Interviewer: What is the target, and where is the site?

Designer: It is a YlbF family regulator from Bacillota, and the site spans several helices and adjoining loops. All structures here are modelled, and every effect on binding is a computed judgement of the predicted interface, not a measurement.

Interviewer: The target sequence is MKPQVLAKELANSIRESQEYLTWQKAKEELDKHEAAKIMLEDFRKKQWELEQTRISGETVPADQEEQFKKLAEIIQYNPYVRDFLIAEMNLNQMIMEIQRIIASALGVEIPEEDESGGEDVGEE

The starting binder is SRPLRQFLQIQIDIVEALAEDSDGEEFDVEAFVRFARRVLLRLFESADPEDREDIREAYDRLFEIAQQ

Here is the predicted structure of the unmutated complex.
């Protein structure tokens, strides 16, 4: 079976998952609140800027990483941002598990994520 | 390496399949592209120099899909 056919079936399964549906509902709720939308947009812009540094082969300065972590903590005082980021973390964890299965089948190792990533919504 | 290129192509195929099914605005293809790019960043930072160009090309392709 061609990988492209399996990719389409996987995409359909993801769209039917509880993780995706919960993420979708949380996004819809966030979009009703202007302050939450602005906070998420700012967070994503900063996240994208750090990604550009990393993909260029440069190291993100430690103070920039710390500032990003503080931003992630601060925006979660908004309950709509917090709920959305939790839902997105759960969806991302499901996607990452799938990608590790695919990578393992091909003999590709995905390095473990640094604990300072976008998983700081830990709760409990 | 060939296994890495196969993995990268599968990531692109998944995102393209999601984009095809989400012509409406209900589905945020950009979020899935962001998830895939995080994996590619991890691979890029640990990759041999020869593999880094392949990874960057896939990363750029995913960004292009999100821009549609």
């Amino acid at each position: 079976m061609k990988p492209q056919v399996l990719a389409k079936e996987l995409a359909n399964s993801i769209r039917e998952s509880q993780e995706y549906l919960t993420w979708q509902k949380a996004k819809e709720e966030l979009d009703k609140h202007e302050a939450a939308k602005i906070m998420l947009e700012d967070f994503r812009k900063k996240q994208w800027e750090l990604e550009q540094t990393r993909i260029s082969g440069e190291t993100v300065p430690a103070d920039q990483e710390e500032q990003f972590k503080k931003l992630a903590e601060i925006i979660q005082y908004n309950p709509y941002v917090r709920d959305f980021l939790i839902a997105e973390m759960n969806l991302n964890q499901m996607i990452m598990e799938i990608q590790r299965i695919i990578a393992s089948a091909l003999g590709v190792e995905i390095p473990e994520e640094d604990e300072s990533g976008g998983e700081d919504v830990g709760e409990e | 390496s060939r296994p890495l290129r196969q993995f990268l192509q599968i990531q692109i195929d998944i995102v393209e399949a999601l984009a095809e099914d989400s012509d409406g605005e209900e589905f945020d293809v950009e979020a899935f592209v962001r998830f895939a790019r995080r994996v590619l960043l991890r691979l890029f930072e640990s990759a041999d120099p020869e593999d880094r160009e392949d990874i960057r090309e896939a990363y750029d392709r995913l960004f292009e899909i999100a821009q549609q």

What does D28E, in the binder's helix 2, do?

Designer: Computed binding goes up. D28 only rests against target W23, while the longer glutamate also hydrogen-bonds to target Y20 and Q24, so reach probably helps. This becomes the working design.

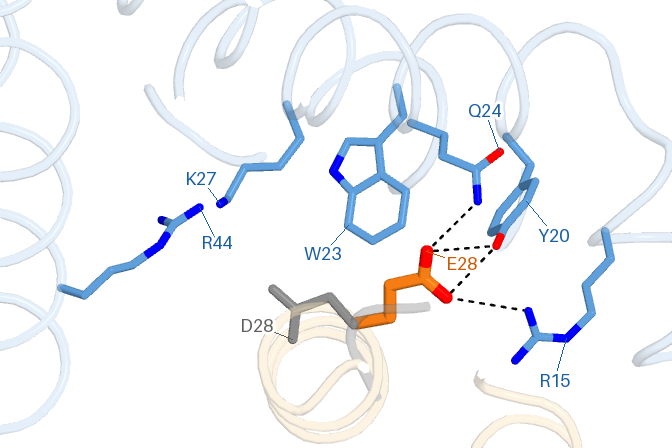
D28E near target Y20, W23 and Q24, with the old side chain gray, the new orange and target residues blue. These views use one predicted model apiece and draw its polar contacts as dashes; the discussion ignores those that don't recur across predictions.

Interviewer: What about E20R+D21P+R56D+F63Y?

Designer: Predicted affinity is far lower. In helix 1, E20R turns a salt bridge with target K8 into likely repulsion, and proline loses target R15. In helix 3, R56D gives up a hydrogen bond to target I55's backbone, while Y63 still meets target W48. Any of the losses could contribute.

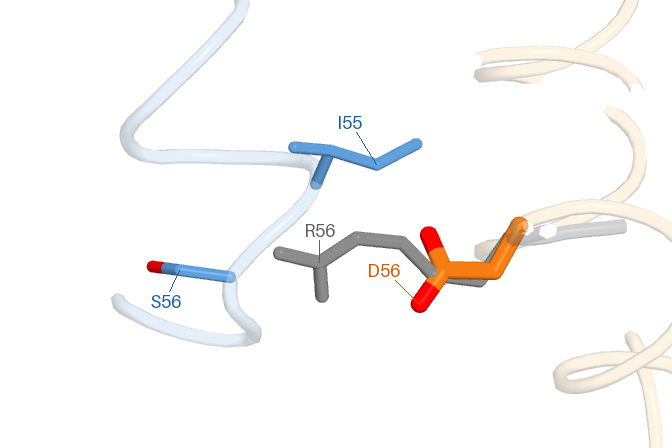
R56D beside target I55 and S56.

Interviewer: And A17S+S22P+A36G+R38Q?

Designer: It scores below the working design. The loop proline loses a hydrogen bond to target R15, and R38Q trades a salt bridge with target D120 for a hydrogen bond to target N92. Glycine may also loosen helix 2.

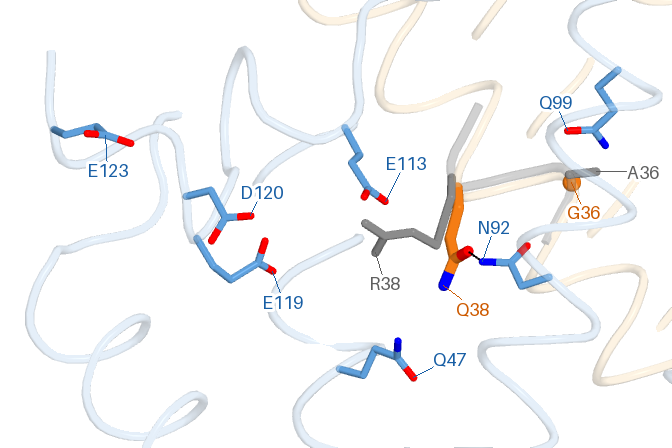
R38Q and A36G with target N92, Q99 and D120.

Interviewer: How does L4I+F7W+A31Y+F35I fare?

Designer: Predicted binding is reduced. W7 in helix 1 hydrogen-bonds to target Q99 but leaves target I102. In helix 2, I35 loses target E88 and L91, which Y31 picks up. The rearranged packing may fit less well, though no single cause emerges.

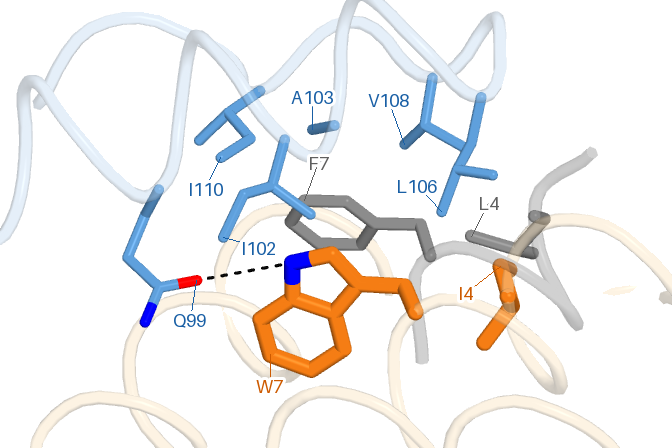
F7W and L4I with target Q99, I102 and L106.

Interviewer: What happens with Q6W+I14R+D21Q+R56V?

Designer: Computed binding goes down, although W6 packs against target L106 and Q21 hydrogen-bonds to target N12 and R15. Possible costs are R14's charge against hydrophobic target L10 and the loss of binder R56's hold on target I55.

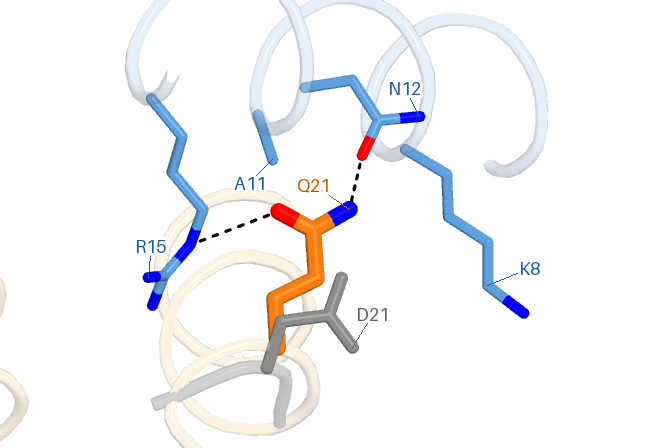
D21Q beside target A11, N12 and R15.

Interviewer: And F27Y+Y59W+F63V?

Designer: Predicted binding is improved, making this the working design. Y27 in helix 2 keeps target W23 and K27 but loses target F84. In helix 3, W59 replaces hydrogen bonds to target E51 and Q52 with packing against that glutamate, and V63 retains target W48. Binder R37 now reaches that tryptophan too, so better overall packing is a plausible reason.

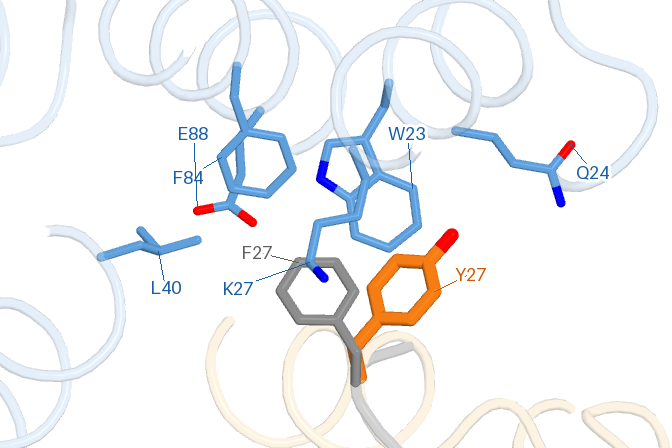
F27Y with target W23, K27 and F84.

Interviewer: What does Y27W+R34W+S46W do to helix 2?

Designer: Predicted binding is essentially unchanged, so the working design stays. W27 adds target Q24 and F84, and W46 settles against target P111. R34W removes likely repulsion from target R44 but also a salt bridge with target E88. Gains and losses may cancel.

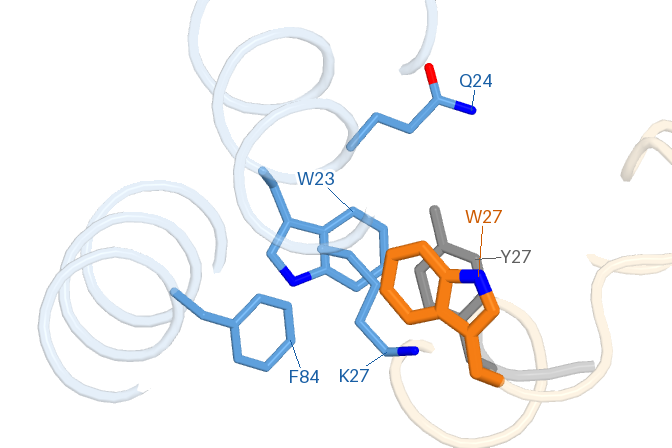
Y27W with target W23, Q24, K27 and F84.

Interviewer: How about F7L+D13E+E28V?

Designer: It scores about level and is not kept. L7 exchanges target I102 for V108, and E13 remains peripheral. V28 keeps target W23 without the hydrogen bonds to target Y20 and Q24, suggesting those are dispensable in this combination.

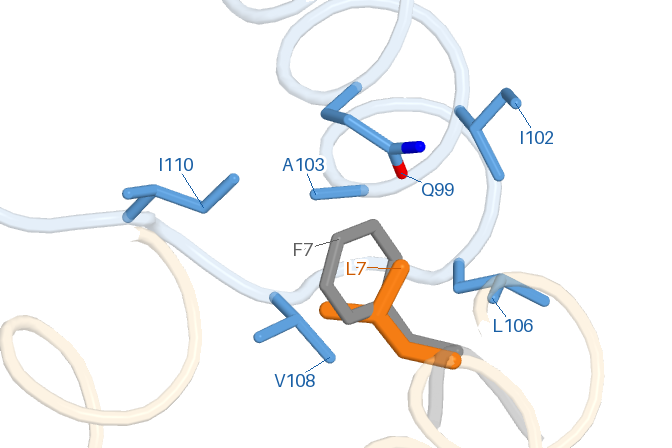
F7L among target I102, A103, L106 and V108.

Interviewer: And R34Q+F35R+V39R+L41G, in helix 2?

Designer: Computed binding goes down sharply. The salt bridge to target E88 passes from position 34 to R35, which loses target L91 and I95. R39 brings charge beside target M96 and I110, and G41 nearly abandons target I55. Disrupting so much hydrophobic packing probably outweighs the new polar bonds.

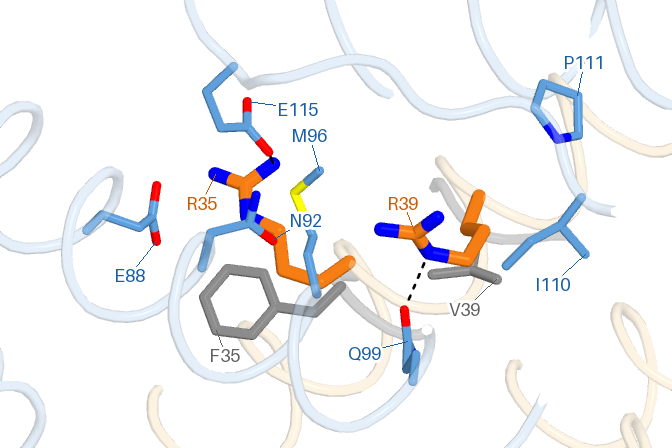
F35R and V39R with target E88, N92, M96 and I110.

Interviewer: What about F32M+F35R+W59F?

Designer: Predicted affinity is lower. M32 loses target I95 and only grazes target Y20, while F59 shifts from target E51 to W48. R35 here stays against target L91 and I95, nonpolar neighbours that probably suit its charge poorly.

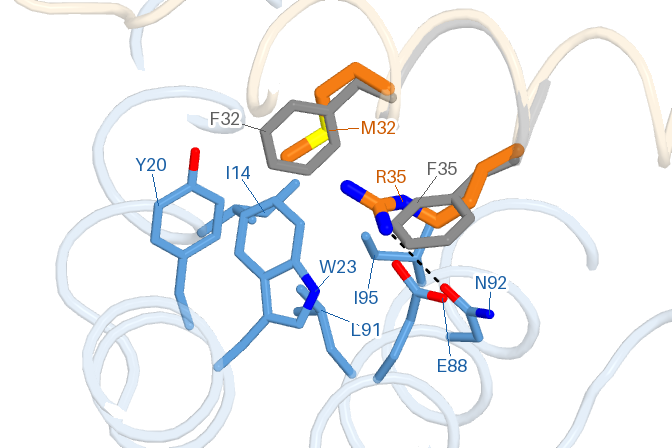
F35R and F32M with target Y20, L91 and I95.

Interviewer: What does I14L do alone?

Designer: Computed binding holds about steady, and I14 stays. Both isomers touch target L10 from helix 1, with leucine swapping target A7 for A11, apparently an even hydrophobic trade.

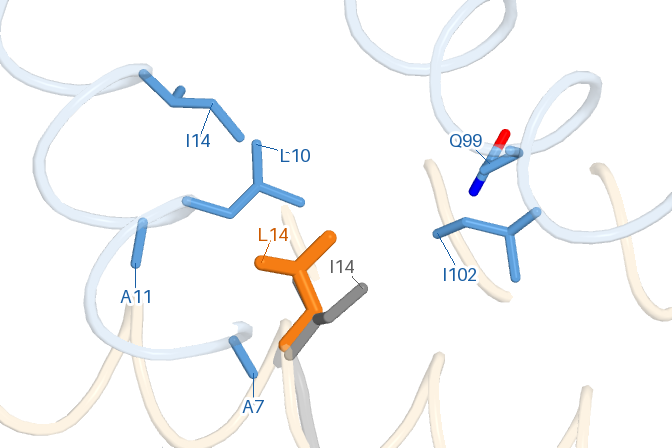
I14L beside target A7, L10 and A11.

Interviewer: And Q11V+R38Q+V39L+S46V?

Designer: This variant scores above the working design and replaces it. L39 offers a larger hydrophobic side chain to the same target M96, Q99 and I110, and V46 sits against target P111. That packing may offset position 11's lost hydrogen bond to target Q99. R38Q exchanges salt bridges with target E113 and E119 for a hydrogen bond to target E51. No mutation can take the credit alone.

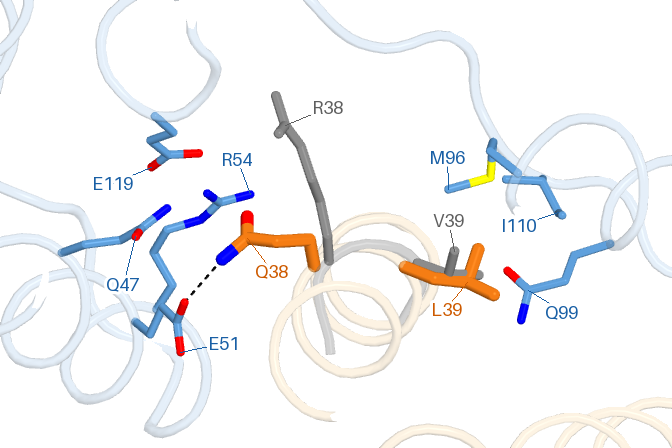
R38Q and V39L with target E51, M96, Q99 and I110.

Interviewer: How does L18Y+D21K+Q38K+E45F compare?

Designer: Predicted binding is reduced. Y18 loses leucine's close fit against target A11 and I14, and D21K replaces a salt bridge to target R15 with a like charge. K38 drops the hydrogen bond to target E51. F45's new packing against target R54 seems insufficient compensation.

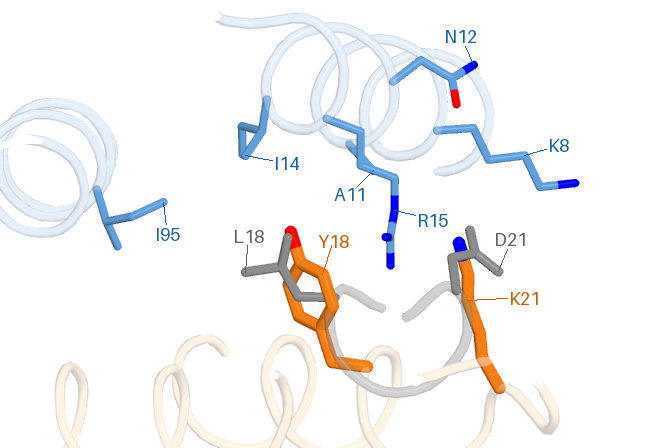
L18Y and D21K with target A11, I14 and R15.

Interviewer: What about A17G+F35I+W59H+D60R?

Designer: It scores far below the working design. The smaller G17, I35 and H59 lose target A7, E88 and E51 respectively, while R60 makes no lasting contact. Thinner packing across all three helices may be responsible.

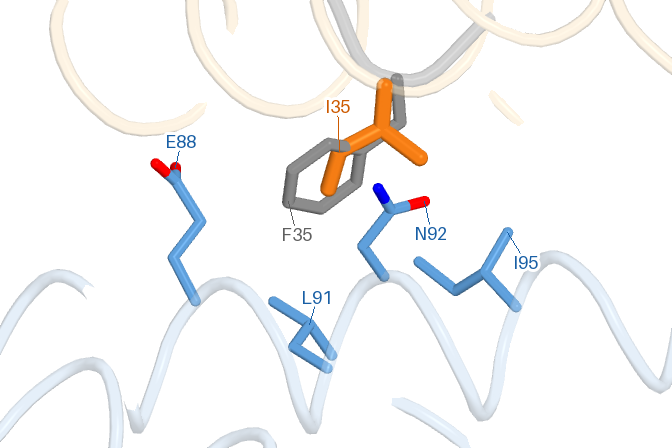
F35I with target E88, L91, N92 and I95.

Interviewer: And Q6A+D13A+S22P+F35I?

Designer: Predicted affinity is about the same, so nothing carries forward. Positions 6, 13 and 22 hardly engage the target before or after, and I35 keeps target N92 and I95. F35I alone therefore seems unlikely to explain the earlier declines.

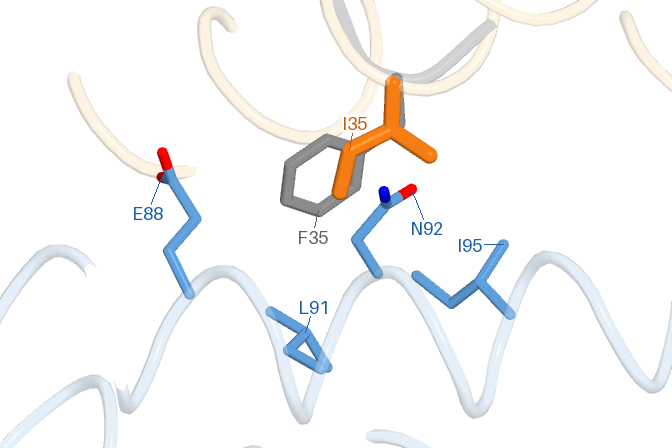
F35I near target E88, L91, N92 and I95.

Interviewer: What does G24T do in the loop?

Designer: Predicted binding is effectively unchanged, and G24 stays. Glycine has no stable contact and threonine merely brushes target R15, consistent with a position at the interface's edge.

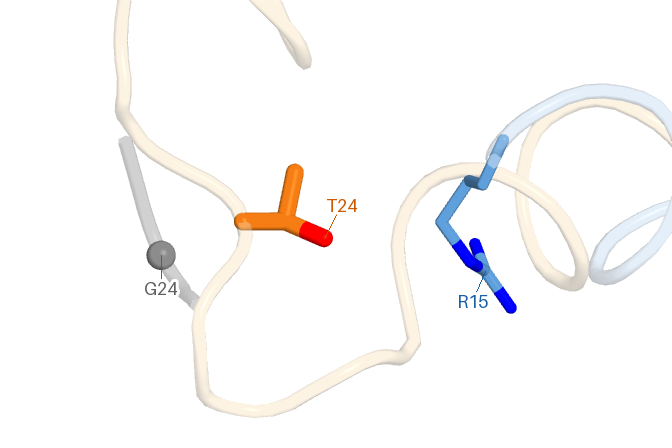
G24T near target R15.

Interviewer: Which design is best overall?

Designer: The one carrying D28E, F27Y+Y59W+F63V and Q11V+R38Q+V39L+S46V. Its predicted affinity is far higher than the starting binder's, and its interface is confidently modelled. Its sequence is SRPLRQFLQIVIDIVEALAEDSDGEEYEVEAFVRFARQLLLRLFEVADPEDREDIREAWDRLVEIAQQ

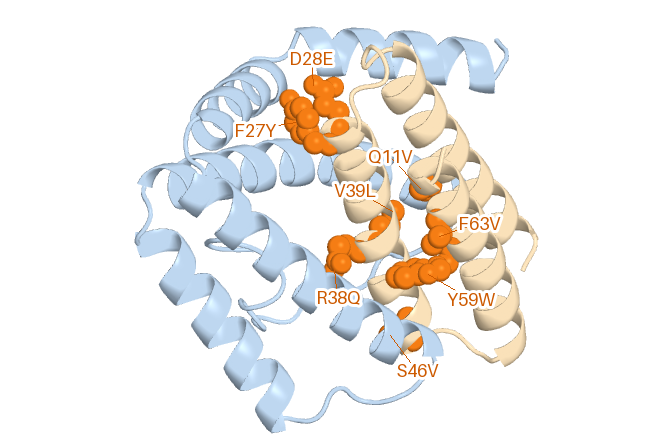
The final complex, with the target pale blue, the binder pale orange and side chains that differ from the start as orange spheres.

Interviewer: So what does this target want from a binder?

Designer: The predictions favor a broad hydrophobic face, though grouped mutations leave individual roles uncertain. Helix 2 carries much of it: aromatic F32 against target Y20 and I95, F35 against target L91 and I95, L39 against target M96 and I110, and L41 against target I55. Helix 1 supplies nonpolar F7 near target L106 and L18 near target A11, and helix 3 lays a large ring, W59, against target E51 and I55.

Around that face, they favor complementary polar groups: acids at 20 and 21 for target K8 and R15, glutamate over aspartate at 28, and arginine at 56 for target I55's backbone. They count against combinations that put arginine into hydrophobic positions 14, 35 or 39, face target K8 or R15 with positive charge, or introduce glycine into the helices.